Tuning a nanobody against an XRE-family regulator

The target is an XRE-family helix-turn-helix transcriptional regulator from Flavobacteriaceae, possibly just one domain of it: MFFVDFCSMSRTRKNPIPEIVVLFGKRIKELRLERKMSQMDVGAALGIDRENIRKYEKGLQEPKLSTIIKFAELFEVDFEKLVSNS

The starting nanobody, numbered sequentially along its chain: QVQLAESGGGLVQAGGSLRLSCAASGRDFSFVSMGWFRQAPGKERDFVAGILIRWGGTYYADSVKGRFTITRDNYKNTLYLQMDSLKPEDTAVYYCKGRVRDRLTGLRYTVWGQGTLVTVSS

Folding the sequences together gives this model.
Amino acid sequence: MFFVDFCSMSRTRKNPIPEIVVLFGKRIKELRLERKMSQMDVGAALGIDRENIRKYEKGLQEPKLSTIIKFAELFEVDFEKLVSNS
Amino acid sequence: QVQLAESGGGLVQAGGSLRLSCAASGRDFSFVSMGWFRQAPGKERDFVAGILIRWGGTYYADSVKGRFTITRDNYKNTLYLQMDSLKPEDTAVYYCKGRVRDRLTGLRYTVWGQGTLVTVSS
């Protein structure tokens, strides 16, 4: 959940997307493609709608902690590989 | 030590059904995920179906979608693969895989069963 500007949400203005959210999206997309999985396949495995998978990959939605854990378990990678800056 | 033992393989005619079982044994472990893989003669081991244990989500190779169903009995630590509408190209040795977490050390590792043969005749 994106916390920035929570007290003064505007329909026409949004806070910048944190770089870590963009990097997370890039990492899960790379892992998915390596495994030749569609966004729908990932969504089925994680109980997440395909449109939300698309949003995560594009950095348009910050994942909850439980969501990050689901991706780590599906792709069999350490949690830190998904959330580190490097 | 965690061990996986498959059973339920055999000979079946095309269009038929089989149910594979994978019994887990061992102490001080939990599964992160489990799955089924298969290896036909002269081919590499291919993914068939998987399940995330904590979340219950399942996913399948395109070649088996709609025909195979992976399930798990949480009380018996047993994984199942229901195989319906079997085709000759499903003929393979089927392997159970477990991604395991050692509850004492927290280390994660993969365990394979020894396999069970499924032969689908035309």
């Amino acid at each position: 959940m994106f916390f920035v500007d929570f007290c003064s949400m505007s329909r026409t203005r949004k806070n910048p997307i944190p770089e870590i959210v963009v990097l997370f999206g890039k990492r899960i997309k790379e892992l998915r493609l390596e495994r030749k999985m569609s966004q729908m396949d990932v969504g089925a495995a994680l109980g997440i709608d395909r449109e939300n998978i698309r949003k995560y990959e594009k950095g348009l939605q910050e994942p909850k902690l439980s969501t990050i854990i689901k991706f780590a378990e599906l792709f069999e990678v350490d949690f830190e590989k998904l959330v580190s800056n490097s | 030590q965690v061990q996986l033992a498959e059973s339920g393989g055999g000979l079946v005619q095309a269009g038929g059904s089989l149910r594979l079982s994978c019994a887990a044994s061992g102490r001080d472990f939990s599964f992160v995920s489990m799955g089924w893989f298969r290896q036909a003669p002269g081919k590499e081991r291919d993914f068939v179906a998987g399940i995330l244990i904590r979340w219950g989500g399942t996913y399948y190779a395109d070649s088996v979608k709609g025909r195979f169903t992976i399930t798990r009995d949480n009380y018996k630590n047993t994984l199942y693969l229901q195989m319906d509408s079997l085709k000759p190209e499903d003929t393979a040795v089927y392997y159970c895989k477990g991604r395991v977490r050692d509850r004492l050390t927290g280390l994660r590792y993969t365990v394979w069963g020894q396999g069970t043969l499924v032969t689908v005749s035309s």

The site combines helical and loop residues of the target: nonpolar Met37, Ala45 and Leu74, positively charged Lys70, and acidic Asp41, Glu73 and Glu76. The nanobody meets it through all three CDR loops and a little of its framework. Every structure and every shift in binding described here is computed, not measured. Each mutant is compared with the baseline, the best design up to that point, and all changes are in the nanobody.

1. Leu52Ser, Gly57Gln and Lys97Phe together are predicted to be strongly deleterious. In the starting design, CDR2's Leu52 rests against target Leu74, Gly57 grazes target Ala44 and Ala45, and CDR3's Lys97 forms a salt bridge with target Glu76. The mutant cannot be placed reliably. Lost hydrophobic contact, added bulk and lost charge are all plausible causes.

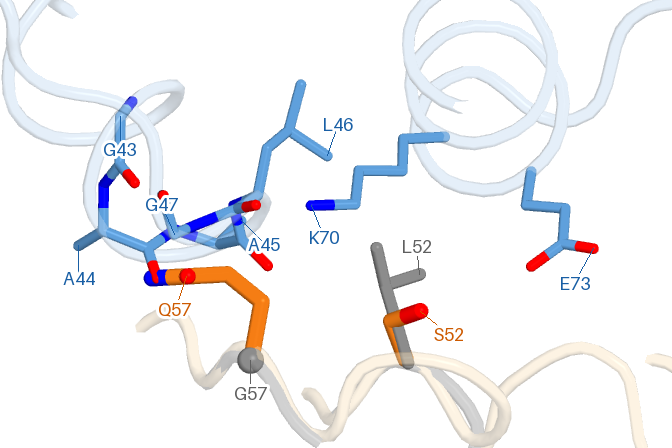
Leu52Ser and Gly57Gln overlaid on the earlier pose near target Ala44, Ala45, Lys70 and Glu73, with old side chains gray, new ones orange and target residues blue. These views use one predicted model apiece and draw its polar contacts as dashes; the description keeps to bonds found in a majority of the models.

2. Ser30Asp with Val32Ile, both in CDR1, is computed to be favorable. Residue 30 has no lasting contact in either form, while Ile32 keeps valine's contact with target Glu73, and its extra carbon may fit more snugly. Over in CDR3, Arg108 gains a salt bridge to target Asp78. Neither change can take sole credit, and both enter the baseline.

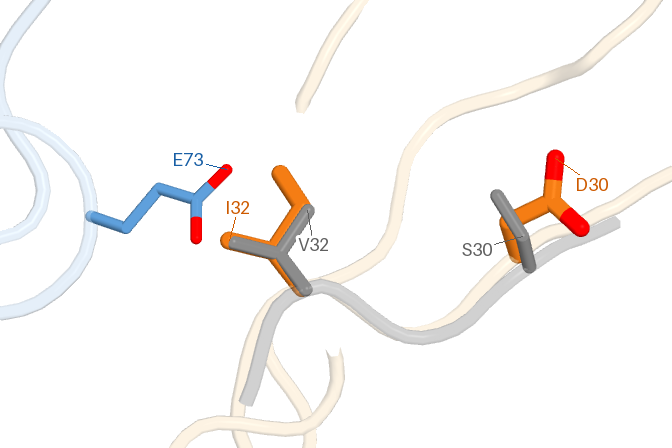
Val32Ile and Ser30Asp, shown with target Glu73.

3. The mutant carrying Ile32His and Thr58Ile is predicted to bind much more weakly. Histidine only brushes target Glu73, where isoleucine sat firmly, although the nanobody's Trp55 now leans on that glutamate. CDR2 residue 58 stays at the fringe of target Ala44 and Ala45. The likelier culprit is the flat, polar histidine replacing a branched hydrocarbon.

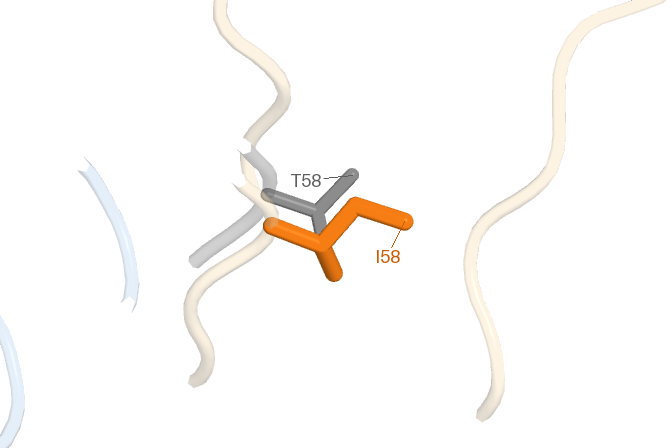
Thr58Ile, with no target residue close enough to draw.

4. Trp55Asp plus Tyr59Phe is computed to be highly unfavorable. In the baseline's CDR2, Trp55 lies against target Lys70 and hydrogen-bonds to Glu73, while Tyr59 covers target Met37, Ala45 and Leu74. No dependable pose emerges for the mutant. Phenylalanine drops just a hydroxyl, whereas aspartate removes a whole ring system and brings negative charge near Glu73, making it the stronger suspect.

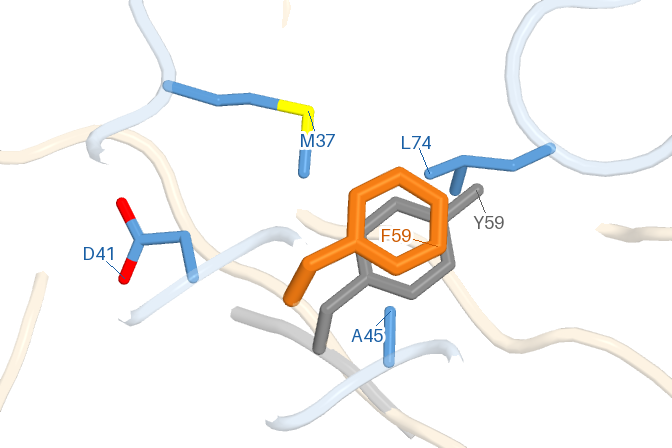
Tyr59Phe beside target Met37, Asp41, Ala45 and Leu74.

5. Pairing Ser33Gly with Trp55Phe is predicted to be deleterious. Phe55 sits against target Lys70 and Glu73, but it lacks the indole NH and loses the hydrogen bond. In CDR1, glycine gives up serine's faint contact with target Glu73 and Glu76. An aromatic ring seems to preserve the packing at 55, so the cost may come from the missing bond or a floppier CDR1.

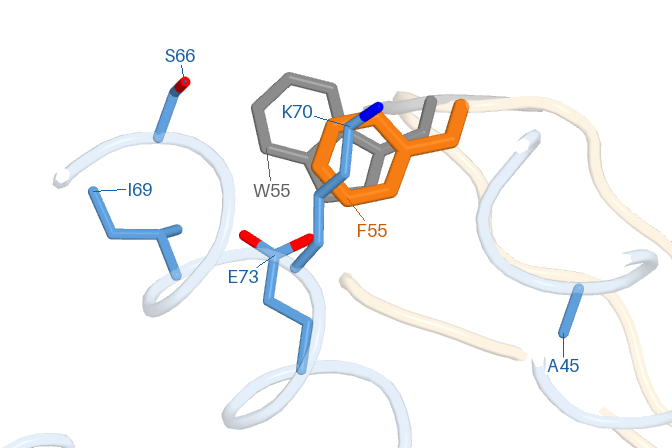
Trp55Phe among target Ala45, Ser66, Ile69, Lys70 and Glu73.

6. Asp28Gly, Phe29Tyr and Arg108Lys are predicted to be neutral as a set. The two CDR1 positions make no persistent contact before or after, and Lys108 keeps the salt bridge to target Asp78. Either positive side chain appears able to serve there. The baseline stays as it is.

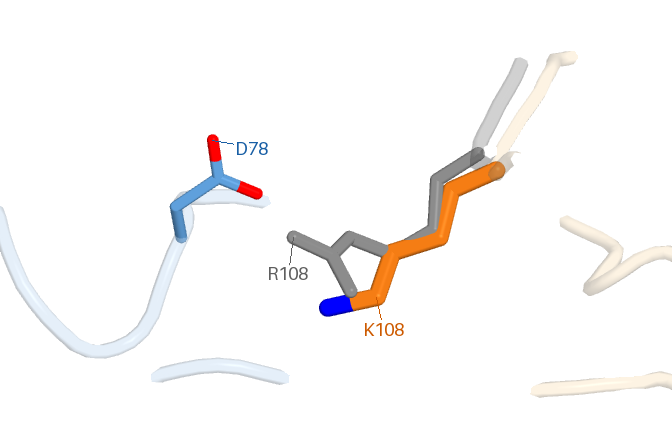
Arg108Lys with target Asp78.

7. With Trp55Lys and Lys97Tyr, predicted binding is far weaker. The mutant's position on the target is uncertain, so only the old contacts offer clues. Lysine at 55 would put a positive charge where the indole lay against target Lys70, and neutral tyrosine at 97 cannot form the salt bridge to target Glu76.

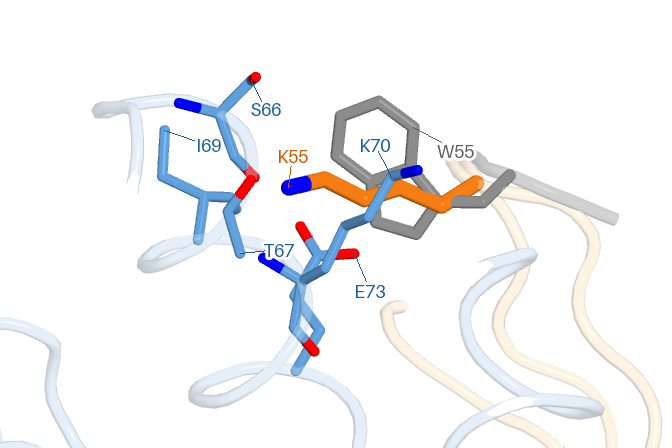
Trp55Lys superimposed on the earlier pose, near target Ser66, Ile69, Lys70 and Glu73.

8. Gly57Asp combined with Arg99Gln is computed to be very unfavorable. Gly57 had skimmed target Ala44 and Ala45, and CDR3's Arg99 had rested on target Glu76. The mutant yields no trustworthy pose. Aspartate may crowd the alanines or strain a turn that suits glycine, while glutamine removes a positive charge beside an acid.

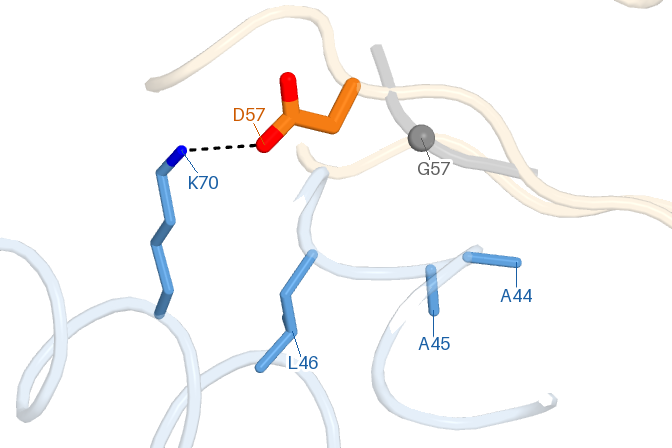
Gly57Asp near target Ala44, Ala45, Leu46 and Lys70.

9. A mutant with Tyr59Trp and Lys97Arg is predicted to bind more tightly. The partners stay the same: Trp59 covers target Met37, Ala45 and Leu74, and Arg97 bridges to target Glu76. The larger ring may bury more of the nonpolar patch, and arginine offers a carboxylate more hydrogen-bond donors, but this mutant cannot separate the two effects. It becomes the baseline.

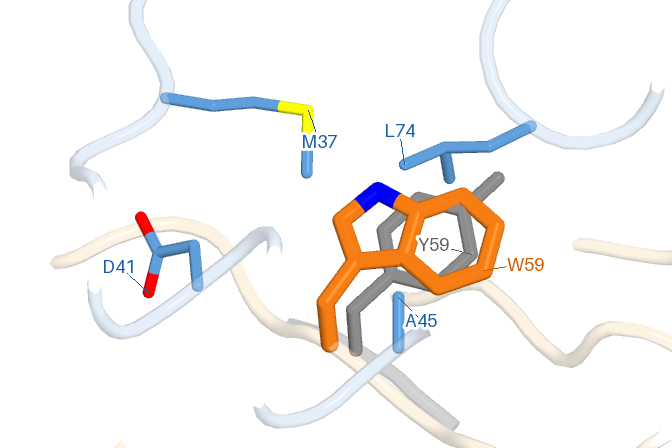
Tyr59Trp with target Met37, Asp41, Ala45 and Leu74.

10. Trp59Tyr, Arg99Tyr and Leu107Glu are predicted to be severely deleterious. The nanobody adopts a different pose. Tyr59 hydrogen-bonds to the backbone of target Ala45 and touches Leu46, Gly47 and Lys70, while Tyr99 leaves target Glu76 for Met37 and Leu74. CDR3 residue 107 makes no stable contact either way. Since tyrosine at 59 suited the original pose earlier, the shift may stem from Tyr99 competing for the nonpolar patch, or from the added acid.

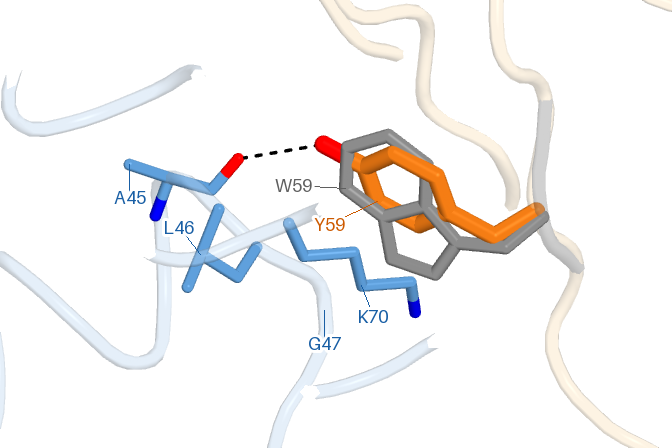
Trp59Tyr with the old binder laid onto the new pose, near target Ala45, Leu46, Gly47 and Lys70.

11. Ile32Leu with Arg99Tyr is also computed to be strongly unfavorable. The old side chains lay against target Glu73 and Glu76, respectively, and the mutant finds no convincing placement. Tyrosine at 99 now features in two large setbacks, which casts suspicion on it, though leucine's different branching could also spoil the fit at 32.

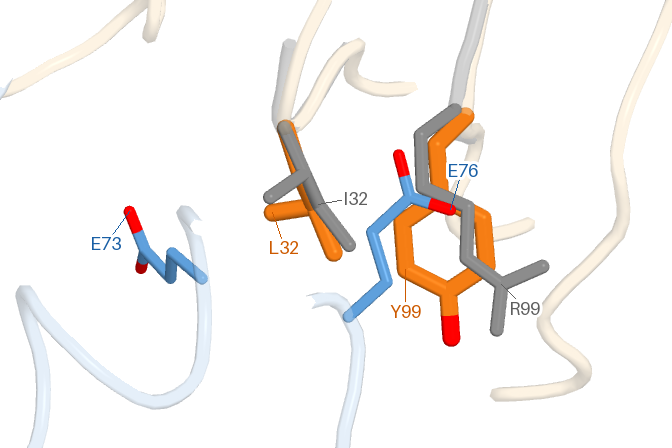
Arg99Tyr and Ile32Leu overlaid on the earlier pose, with target Glu73 and Glu76.

12. Making Arg54Lys and Arg97Tyr gives a mutant predicted to bind far more weakly. Both arginines formed salt bridges, CDR2's Arg54 to target Glu73 and Arg97 to target Glu76. Here the pose is unresolved. Lysine retains the charge at 54, albeit with shorter reach, while tyrosine removes it at 97. Every mutant with an aromatic residue at 97 has fared badly, though always alongside other changes.

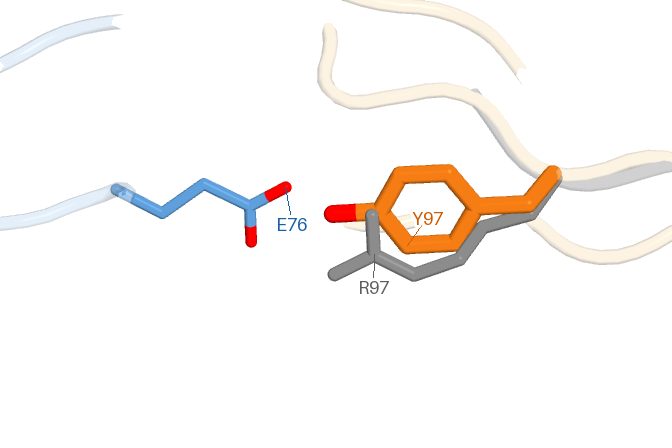
Arg97Tyr superimposed on the earlier pose beside target Glu76.

13. The trio Thr58Trp, Arg97Lys and Arg99Asn is computed to be unfavorable. Even tryptophan at 58 only skirts target Ala44 and Ala45. Lys97 keeps the salt bridge to target Glu76, Asn99 still touches that residue, and the nanobody's Ser33 gains a hydrogen bond to it. These contacts do not explain the decline, though less positive charge near Glu76 could contribute.

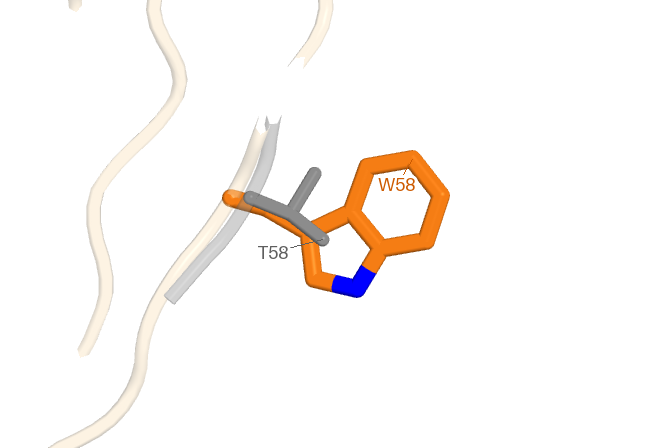
Thr58Trp, with no target residue within drawing range.

14. Ile32Val and Leu52Ala are predicted to be highly deleterious together. In the baseline, Ile32 meets target Glu73, and Leu52 spans target Glu73 and Leu74. With both trimmed, no reliable pose remains. Valine worked at 32 in the starting design, so suspicion falls mainly on alanine, which probably leaves a gap where leucine sat.

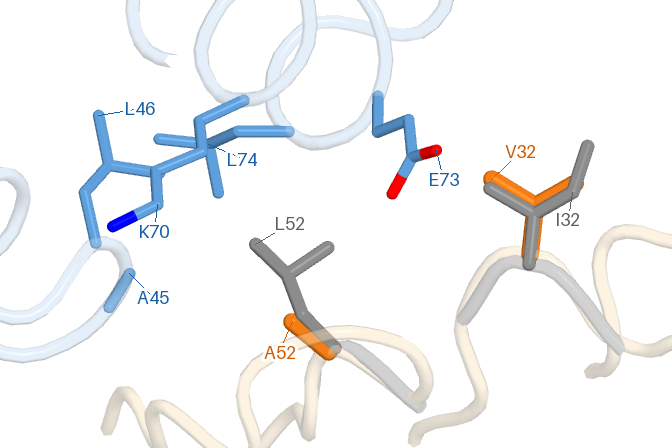
Leu52Ala and Ile32Val overlaid on the earlier pose, near target Ala45, Leu46, Lys70, Glu73 and Leu74.

15. Thr58Ile plus Arg97Lys comes out neutral in the prediction, leaving the baseline unchanged. Residue 58 remains marginal to target Ala44 and Ala45, and lysine maintains the bridge to target Glu76. Unless two effects cancel, both changes are tolerated. That points to Trp59 for the gain in mutant 9, and to His32 for the loss in mutant 3.

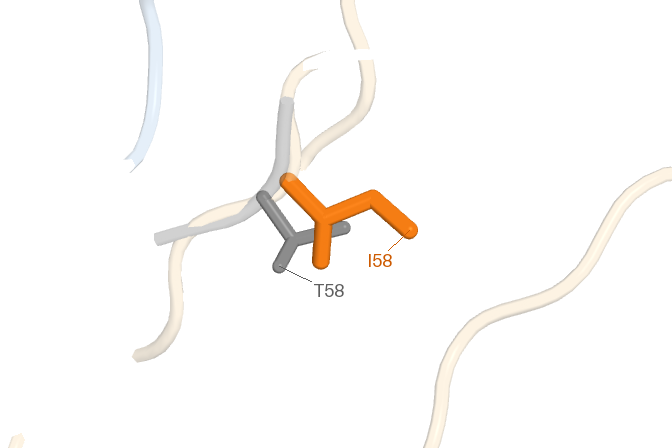
Thr58Ile, shown without target residues because none is near enough.

16. Phe31Asp, Ser33Lys and Arg99His are predicted to be beneficial in combination. Where Ser33 merely grazed target Glu76, lysine forms a salt bridge to it, nestles against it and Leu74, and hydrogen-bonds to the Leu74 backbone. His99 keeps arginine's contact with Glu76, and CDR1 residue 31 stays out of steady contact. The nanobody's Arg108 also gains a hydrogen bond to the backbone of target Glu76 and a contact with Val77. Lysine's reach and charge are the most visible explanation, though it is not tested alone. All three changes join the baseline.

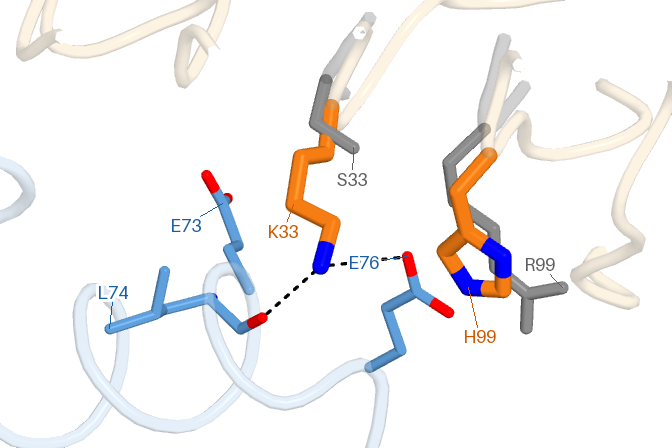
Ser33Lys and Arg99His with target Glu73, Leu74 and Glu76.

17. Arg54Tyr with Trp59Tyr is computed to be unfavorable. Tyr54 loses the salt bridge to target Glu73 and finds no stable substitute, while Tyr59 covers target Met37, Ala45 and Leu74 with a smaller ring. The nanobody's Lys33 no longer presses against Leu74, and Arg108 trades its backbone bond at target Glu76 for one at Val77, losing its packing against that valine. Both the lost charge and the reduced ring plausibly matter.

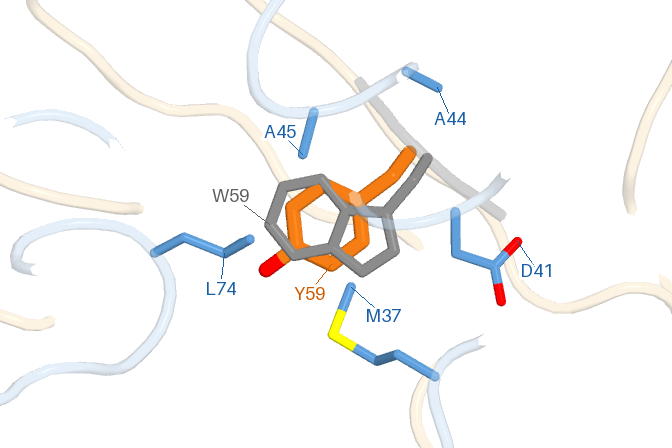
Trp59Tyr beside target Met37, Asp41, Ala44, Ala45 and Leu74.

The best design is mutant 16, carrying Ser30Asp, Phe31Asp, Val32Ile, Ser33Lys, Tyr59Trp, Lys97Arg and Arg99His. It has a confidently modelled interface and is predicted to bind much more tightly than the starting nanobody. Its sequence: QVQLAESGGGLVQAGGSLRLSCAASGRDFDDIKMGWFRQAPGKERDFVAGILIRWGGTWYADSVKGRFTITRDNYKNTLYLQMDSLKPEDTAVYYCRGHVRDRLTGLRYTVWGQGTLVTVSS

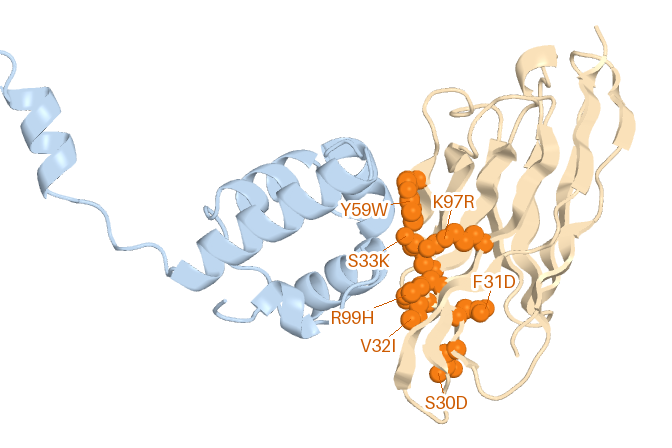
The final complex, with the target pale blue, the binder pale orange and side chains that differ from the start as orange spheres.

What does this target want from a binder? The predictions favor positive side chains facing its acids: Arg54 for target Glu73, Lys33 and either arginine or lysine at 97 for Glu76, and arginine or lysine at 108 for Asp78. In the framework, Lys65 pairs with target Asp41, while Asp62 sits near that same acid, a possible repulsion that no mutant tests.

They also favor close nonpolar packing: Trp59 over target Met37, Ala45 and Leu74, Leu52 against Glu73 and Leu74, and Ile32 against Glu73. Trp55 supplies both a ring for target Lys70 and a hydrogen-bond donor for Glu73. Histidine or arginine fits at 99, while positions 28 to 31 and 58 add little direct contact.

The predictions argue against shrinking Leu52, putting a charge at 55, replacing Gly57, placing histidine or leucine at 32, and using aromatic residues at 97 or tyrosine at 54 or 99. Because every mutant combines changes, each of these preferences remains an inference.